The target is a VapC family toxin from an archaeal type II toxin-antitoxin system.

Target sequence: MALVGCLDTRFYFAHAQDEASWTRKVVNEASHRGSLIVSSTITIAELVSAMGTTAGLETTQLRVNSARLAGVNFIPLSEKIASKAGEMILKNSDLPLADAVIAATALDLTRGRVYTDDPHFQKITGIHVVWGRT

Starting minibinder: MKDAIDVIEDFLEKNKKITAEDLKELAKENDVSLTQLLYALDWLSGGNHSGHVTVEEIIELLKED

The predicted pose of the binder on its target:
């Protein structure tokens, strides 16, 4: 089944959990012909910083390369996306910058579809949160 | 990468764990690169390598290739 969506940083952490069924659908279908699965490069920064000093950069490089080879497209933070992320924060001042960048990427490339369990995305106009529940 | 994912999934349907030696043999048997199998395993497990080849082993094997 072909899927369209932008992976939030929490996708990568949730997938490591055996019971994160919403991530398993993406894992199985990302390489399917017709799928468009993207991640923002800001997620790379979040993964490195979250994995800490014990394994941060090398483990993140493994995770990113694995995702890329499976069909995930990593999208740089363009000026257009950065400007849109800023606009979202003006409308929702509690929205973290990384979430705004991910949401703006989704609006640009995946019709606002975001694979996440993070409730911050539910507040953003045009964003359609996809998680392990229908 | 699709072939490598299928190889890992097929192996794990019949076996509960996958070792570095298993991966090397699968690469030979299926004419798939060891590097692709290592990435496929990491993608399928989400980085949870409990009971499989460890993250440290994967990183070291990738450096040897």
């Amino acid at each position: 089944m072909a899927l369209v969506g932008c992976l939030d940083t929490r996708f990568y952490f949730a997938h490591a959990q055996d019971e994160a069924s919403w991530t398993r659908k993406v894992v199985n279908e990302a390489s399917h012909r017709g799928s468009l699965i993207v991640s923002s490069t800001i997620t790379i920064a979040e993964l490195v910083s979250a994995m800490g000093t014990t394994a941060g950069l090398e483990t993140t490089q493994l995770r990113v390369n694995s995702a890329r080879l499976a069909g995930v497209n990593f999208i740089p933070l363009s000026e257009k996306i950065a400007s849109k992320a800023g606009e979202m924060i003006l409308k929702n001042s509690d929205l973290p910058l990384a979430d705004a960048v991910i949401a703006a990427t989704a609006l640009d490339l995946t019709r606002g579809r975001v694979y996440t369990d993070d409730p911050h995305f539910q507040k953003i106009t045009g964003i359609h949160v996809v998680w392990g529940r229908t | 990468m699709k072939d490598a994912i299928d190889v890992i999934e097929d192996f794990l349907e019949k076996n509960k764990k996958i070792t570095a030696e298993d991966l090397k043999e699968l690469a030979k048997e299926n004419d798939v690169s060891l590097t692709q199998l290592l990435y496929a395993l990491d993608w399928l497990s989400g980085g949870n390598h409990s009971g499989h080849v460890t993250v440290e082993e994967i990183i070291e094997l990738l450096k040897e290739d």

Every structure and outcome here is predicted by a model, and none comes from an experiment.

## Candidate 1

Problem: Do tryptophan in place of Tyr39 and aspartate in place of Gly47 improve the binder's predicted affinity?

Solution: No, predicted affinity drops sharply, and the starting design remains the parent sequence, our best so far. Tyr39, in the binder's third helix, lies against target Leu62, Asn65, Ser66 and Leu69. Tryptophan may be too bulky there, but with no reliable model of the complex, either replacement could be responsible.

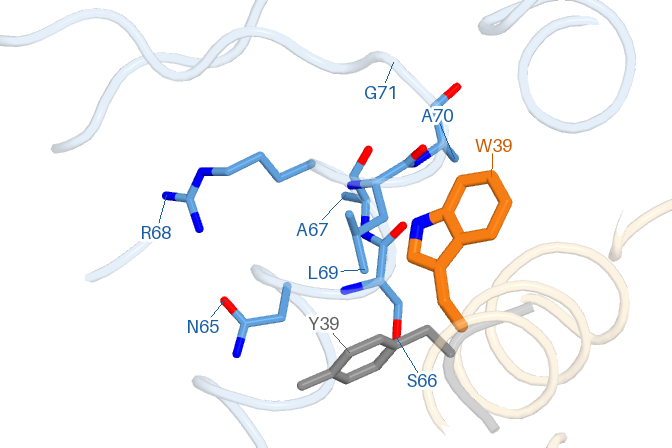
Tryptophan in place of Tyr39, overlaid on the parent's pose near target Asn65, Ser66 and Leu69, with the old side chain gray, the new one orange and target residues blue. Dashes in these pictures mark polar contacts in a single prediction; the text counts only contacts that most of the models share.

## Candidate 2

Problem: Do leucine in place of Tyr39 and proline in place of Gly46 help or hurt?

Solution: They help predicted binding, and both are carried forward. Leu39 gives up target Leu62 but keeps Asn65, Ser66 and Leu69. In the binder's loop, Pro46 trades glycine's backbone hydrogen bond to target His15 for contact with His15 and Ala16. Its ring may also stiffen the loop, though the credit cannot be divided.

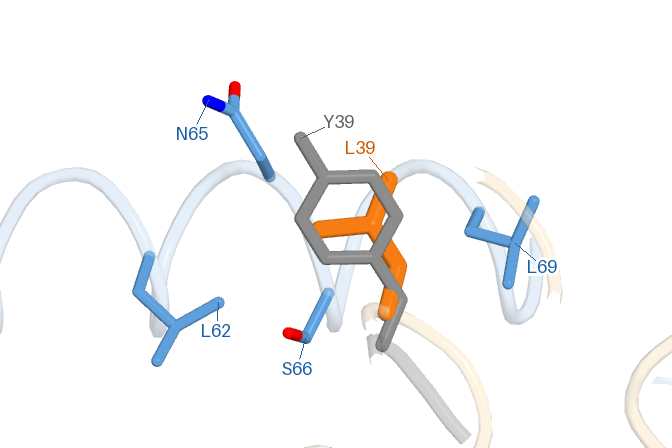
Leucine in place of Tyr39, beside target Leu62, Asn65, Ser66 and Leu69.

## Candidate 3

Problem: How do histidine in place of Leu39, lysine in place of Asp42 and threonine in place of Leu44 look for binding?

Solution: Very poor; predicted binding deteriorates badly, and the model cannot place the binder with confidence. The parent's Asp42 forms a salt bridge with target Arg63, which lysine would probably repel. Histidine also puts a more polar group against target Leu69.

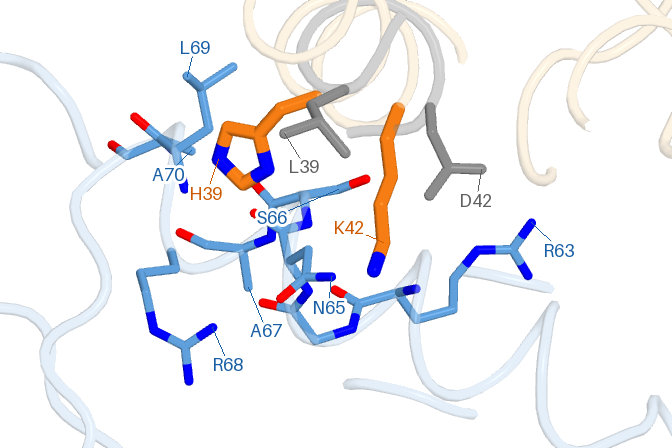
Lysine in place of Asp42 and histidine in place of Leu39, overlaid on the parent's pose near target Arg63, Ser66 and Leu69.

## Candidate 4

Problem: A colleague expects weaker binding with methionine in place of Ile5, serine in place of Gly47 and isoleucine in place of Leu62. Does the model agree?

Solution: No, predicted binding is stronger, and all three join the parent sequence. Met5 reaches from the binder's first helix to target Ala70, where isoleucine had no consistent contact. Ser47 and Ile62 only graze the target, while the backbone of binder Pro46 gains a hydrogen bond to target Arg63. Methionine's reach is a plausible contributor.

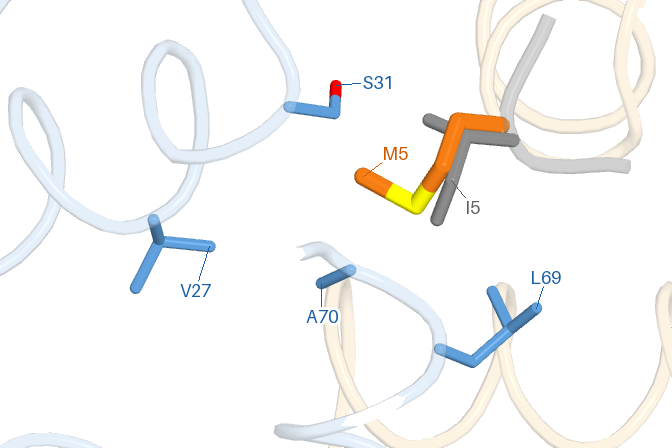
Methionine in place of Ile5, near target Val27, Ser31, Leu69 and Ala70.

## Candidate 5

Problem: What do valine in place of Pro46, proline in place of Ile59 and lysine in place of Ile62 do to the interaction?

Solution: They greatly loosen the predicted interaction, leaving no trustworthy pose. Valine removes the ring that rests on target His15 and Ala16. Proline, which lacks a backbone NH, may distort the binder's fourth helix where Ile59 meets target Glu58.

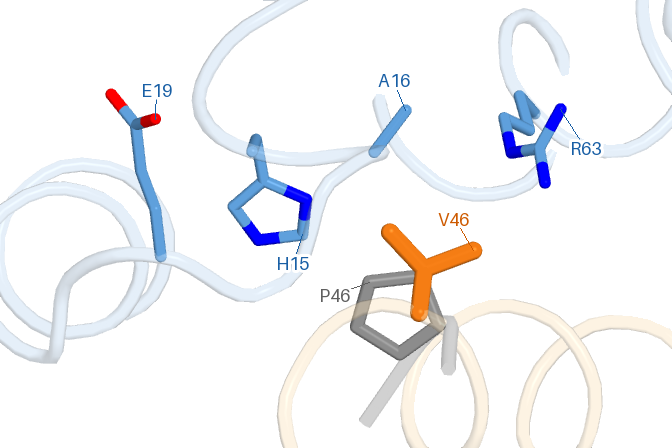
Valine in place of Pro46, near target His15, Ala16, Glu19 and Arg63.

## Candidate 6

Problem: Is predicted affinity improved by arginine in place of Met5, proline in place of Leu39 and tyrosine in place of His49?

Solution: No, it falls steeply, and the binder's position becomes uncertain. Proline could kink the helix that holds binder residue 39 against target Asn65, Ser66 and Leu69, while arginine brings charge to a nonpolar contact with target Ala70.

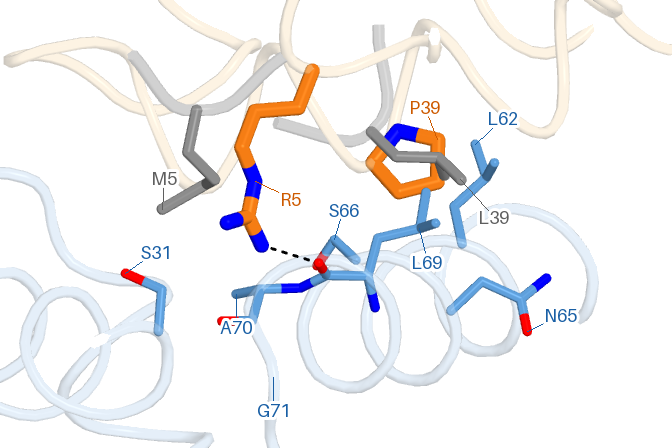
Proline in place of Leu39 and arginine in place of Met5, near target Asn65, Ser66, Leu69 and Ala70.

## Candidate 7

Problem: Is it a help or a hindrance to put isoleucine in place of Met5, leucine in place of Ser47 and glutamate in place of Lys63?

Solution: A serious hindrance to predicted binding. Ile5 still reaches target Ala70, and Leu47 only brushes the surface. Binder Lys63, however, loses its salt bridge with target Glu58, and the like charge of glutamate may add to the cost. New hydrogen bonds from the binder's loop do not compensate.

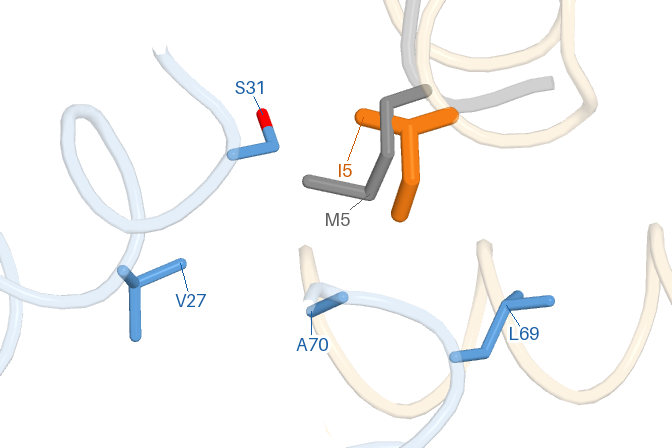
Isoleucine in place of Met5, near target Val27, Ser31, Leu69 and Ala70.

## Candidate 8

Problem: What is the outlook with glutamine in place of Trp43 and valine in place of Ile58?

Solution: Bleak: predicted binding is far weaker, with no dependable docking. Binder Trp43 nestles among target Val27, Ser66, Ala67, Ala70 and Val72 and hydrogen-bonds to the backbone of Val27. Glutamine probably cannot fill this largely hydrophobic site, and valine may shorten the binder's reach to target Leu62.

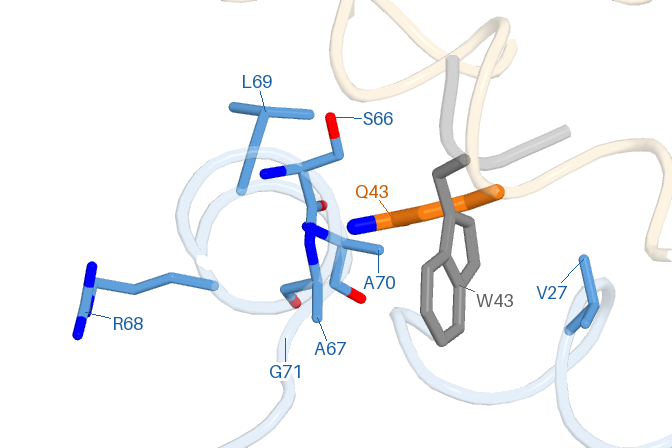
Glutamine in place of Trp43, overlaid on the parent's pose near target Val27, Ser66, Ala67 and Ala70.

## Candidate 9

Problem: Is my colleague right that isoleucine in place of Leu39, threonine in place of Ser45 and valine in place of Ile62 weaken binding?

Solution: Yes, the prediction is much weaker, and no convincing complex forms. Isoleucine branches closer to the backbone than leucine, so it may fit poorly against target Ser66 and Leu69. Threonine could also disturb the hydrogen bond from binder Ser45 to target Glu19.

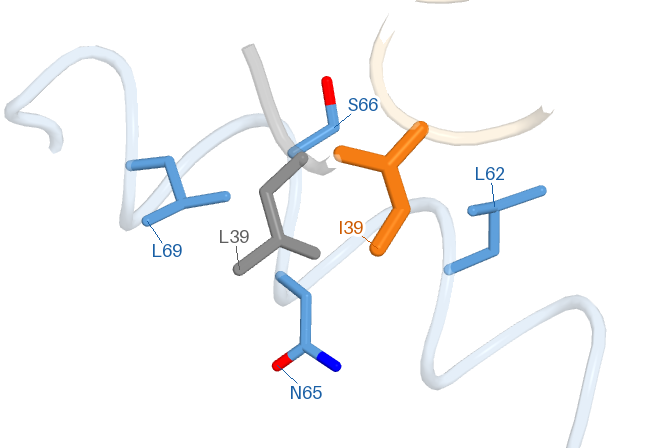
Isoleucine in place of Leu39, beside target Leu62, Asn65, Ser66 and Leu69.

## Candidate 10

Problem: How does the interaction respond to aspartate in place of Glu9, glutamate in place of Leu39 and phenylalanine in place of Trp43?

Solution: The predicted interaction loosens drastically, and the pose is unreliable. Phenylalanine is aromatic but lacks the ring NH that tryptophan can offer the backbone of target Val27. Glutamate sets a charge beside target Leu69, and either could be costly.

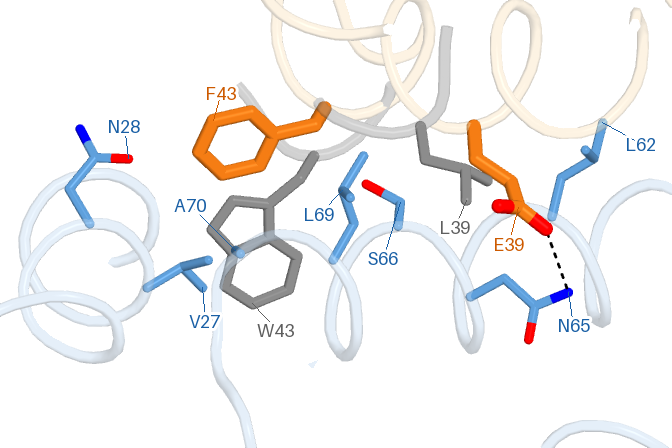
Phenylalanine in place of Trp43 and glutamate in place of Leu39, near target Val27, Ser66, Leu69 and Ala70.

## Candidate 11

Problem: Could valine in place of Leu39 and glutamine in place of Ser45 raise affinity?

Solution: No, predicted affinity plunges, and the model finds no settled placement. Valine is shorter than leucine and favors helices less, so it may cover target Leu69 poorly. Glutamine may be too long to reproduce serine's hydrogen bond to target Glu19.

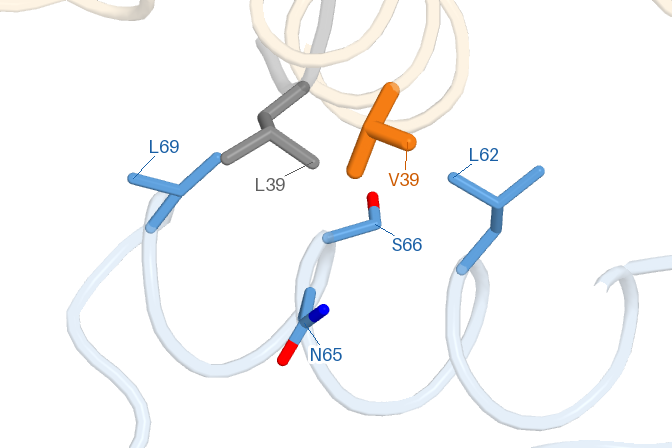
Valine in place of Leu39, beside target Leu62, Asn65, Ser66 and Leu69.

## Candidate 12

Problem: Do serine in place of Asp42, threonine in place of Leu44 and glutamine in place of Ser45 help or hurt?

Solution: They hurt predicted binding badly, leaving the pose in doubt. Serine cannot form the salt bridge with target Arg63 and offers little surface to target Leu62. Binder Leu44 bonds to target Arg24 through its backbone, so any harm from threonine may be indirect.

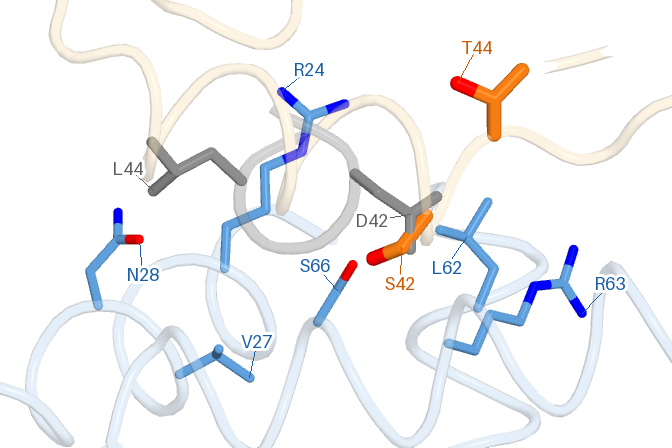
Serine in place of Asp42 and threonine in place of Leu44, near target Arg24, Leu62, Arg63 and Ser66.

## Candidate 13

Problem: How does binding look with alanine in place of Ser45, proline in place of Val55 and threonine in place of Ile59?

Solution: Poor; predicted binding declines. Alanine has no hydroxyl, and the hydrogen bond to target Glu19 disappears. In the binder's fourth helix, Pro55 only skims target Thr59, which valine touches firmly, while the new threonine keeps contact with target Glu58. Both losses may count.

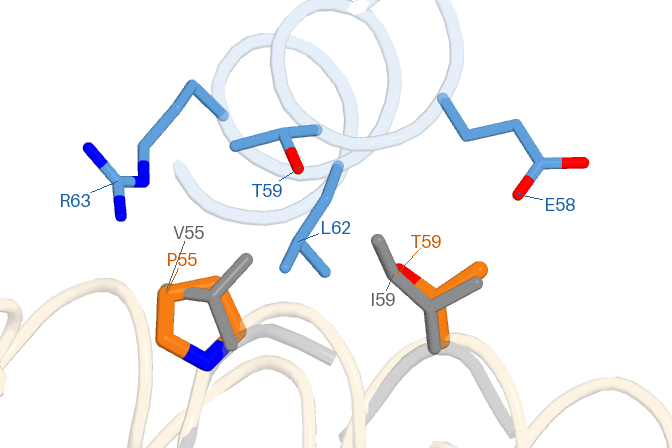
Threonine in place of Ile59 and proline in place of Val55, near target Glu58, Thr59, Leu62 and Arg63.

## Candidate 14

Problem: My colleague thinks valine in place of Leu39 and glutamate in place of Asp42 bind worse than the parent sequence. Do they?

Solution: Yes, predicted binding is far worse, with no credible pose. Glutamate keeps the charge, but its extra length may spoil the pairing with target Arg63 and Ser66. Valine also appears in candidate 11, which makes it suspect without isolating it.

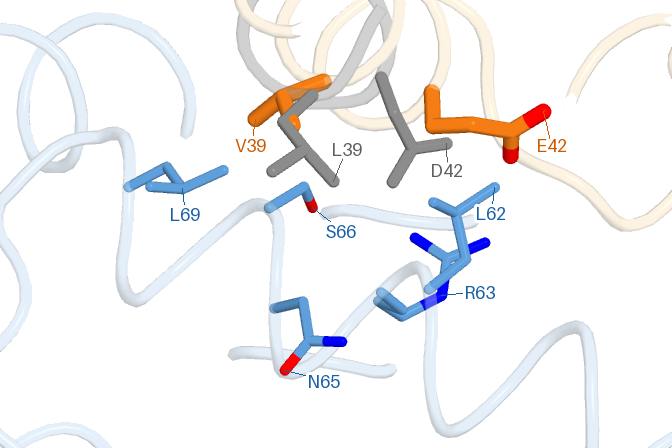
Valine in place of Leu39 and glutamate in place of Asp42, near target Arg63, Ser66 and Leu69.

## Candidate 15

Problem: What do alanine in place of Leu23 and aspartate in place of Gln36 do to the interaction?

Solution: They tighten the predicted interaction, and both are kept. Binder residue 23 stays clear of the target, and Asp36 touches target Leu69 as glutamine does. Binder Asp42 and Pro46 gain contact with target Arg63, but the replaced residues' own contacts do not explain the improvement.

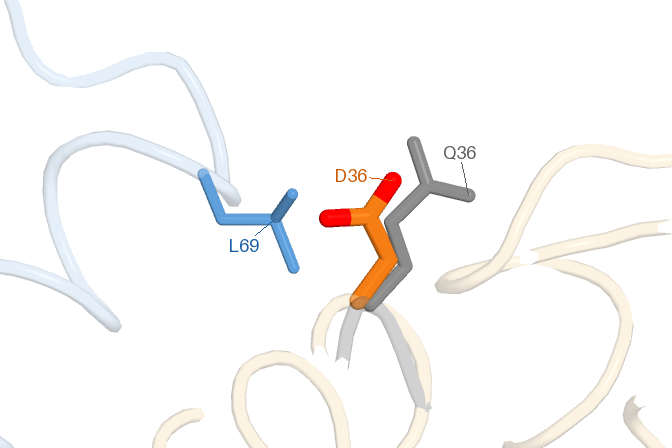
Aspartate in place of Gln36, beside target Leu69.

## Candidate 16

Problem: Does affinity improve with glutamate in place of Asp6, valine in place of Ile18 and phenylalanine in place of Asp42?

Solution: Yes, predicted affinity improves, giving a new parent sequence. Only Phe42 of the three consistently touches the target. It gives up the salt bridge to target Arg63 and the hydrogen bond to Ser66, yet still lies against both and against Leu62. A broad nonpolar ring may repay those losses, although the two other replacements could contribute.

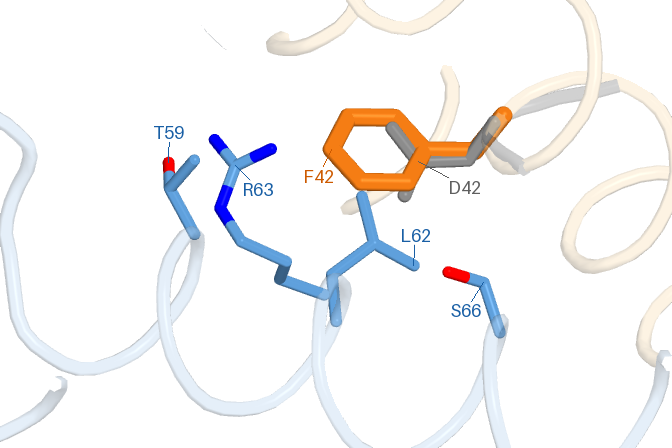
Phenylalanine in place of Asp42, near target Thr59, Leu62, Arg63 and Ser66.

## Candidate 17

Problem: Do tryptophan in place of Met5, tyrosine in place of Ser47 and arginine in place of Lys63 help or hurt?

Solution: They hurt predicted binding severely. Trp5 adds contact with target Ser31, and the new arginine keeps the salt bridge to target Glu58. But Tyr47 touches target Asp18, and the hydrogen bonds from binder Ser47 and Ser50 to target Glu19 vanish. Binder Trp43 also loses target Val72, suggesting that the bulkier side chains shift the fit.

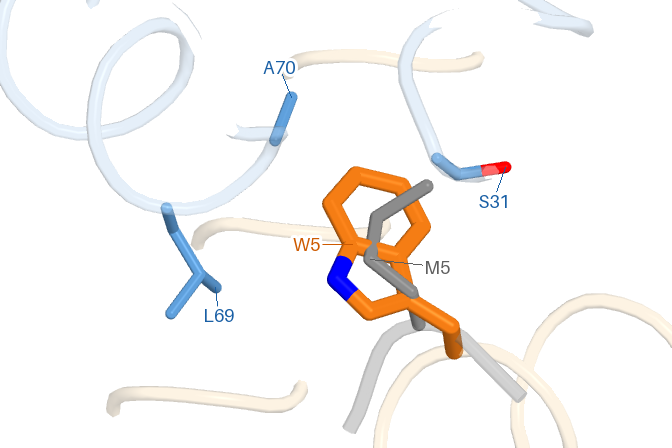
Tryptophan in place of Met5, near target Ser31, Leu69 and Ala70.

## Candidate 18

Problem: How do tyrosine in place of Leu39, aspartate in place of Phe42 and glycine in place of Pro46 look for binding?

Solution: Poor; predicted binding weakens with these three starting residues restored. Tyr39 hydrogen-bonds to target Asn65, and Asp42 regains its salt bridge with target Arg63. However, Gly46 makes only glancing contact, and binder Trp43 loses target Val72 and its hydrogen bond to Val27. A snug fit seems to matter more than the added polar bonds.

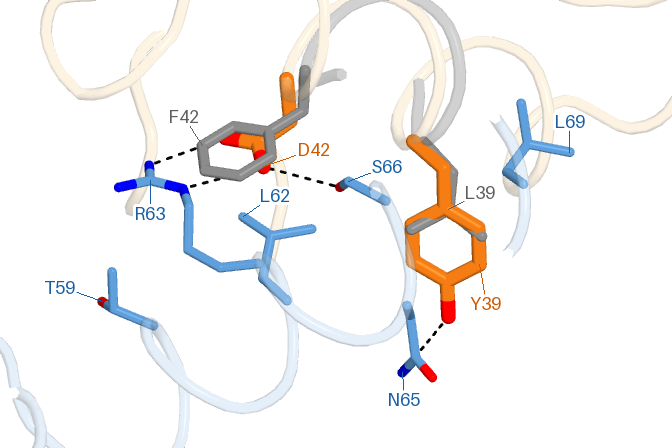
Tyrosine in place of Leu39 and aspartate in place of Phe42, near target Leu62, Arg63, Asn65, Ser66 and Leu69.

## What the predictions favor

The best design is candidate 16, predicted to bind far better than the start, with a confidently modelled interface.

Final sequence: MKDAMEVIEDFLEKNKKVTAEDAKELAKENDVSLTDLLLALFWLSPSNHSGHVTVEEIIELIKED

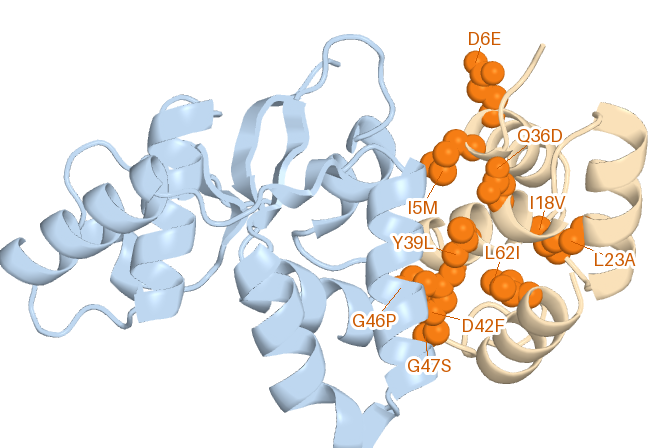
The final complex, with the target pale blue, the binder pale orange and side chains that differ from the start as orange spheres.

Because replacements always come in groups, each preference is an inference. The predictions favor a largely hydrophobic face on the binder's third helix: Trp43 among target Val27, Ala67, Ala70 and Val72, Leu39 against target Leu69, and Phe42 across target Leu62 and Arg63. Tyrosine at 39 and aspartate at 42 are workable alternatives.

Around that core, they favor flexible Met5 beside target Leu69 and Ala70, Pro46 against target His15, and small loop serines that can hydrogen-bond to target Glu19. The fourth helix offers Ile58 to target Leu62, Ile59 to target Glu58 and Thr59, and positively charged Lys63 to target Glu58.

On the binder, the predictions argue against replacing Trp43, adding bulk at 45 or 47, reversing the charge at 42 or 63, or putting proline in the contact helices. Position 39 is best kept free of charge, tryptophan, histidine and side chains that branch close to the backbone.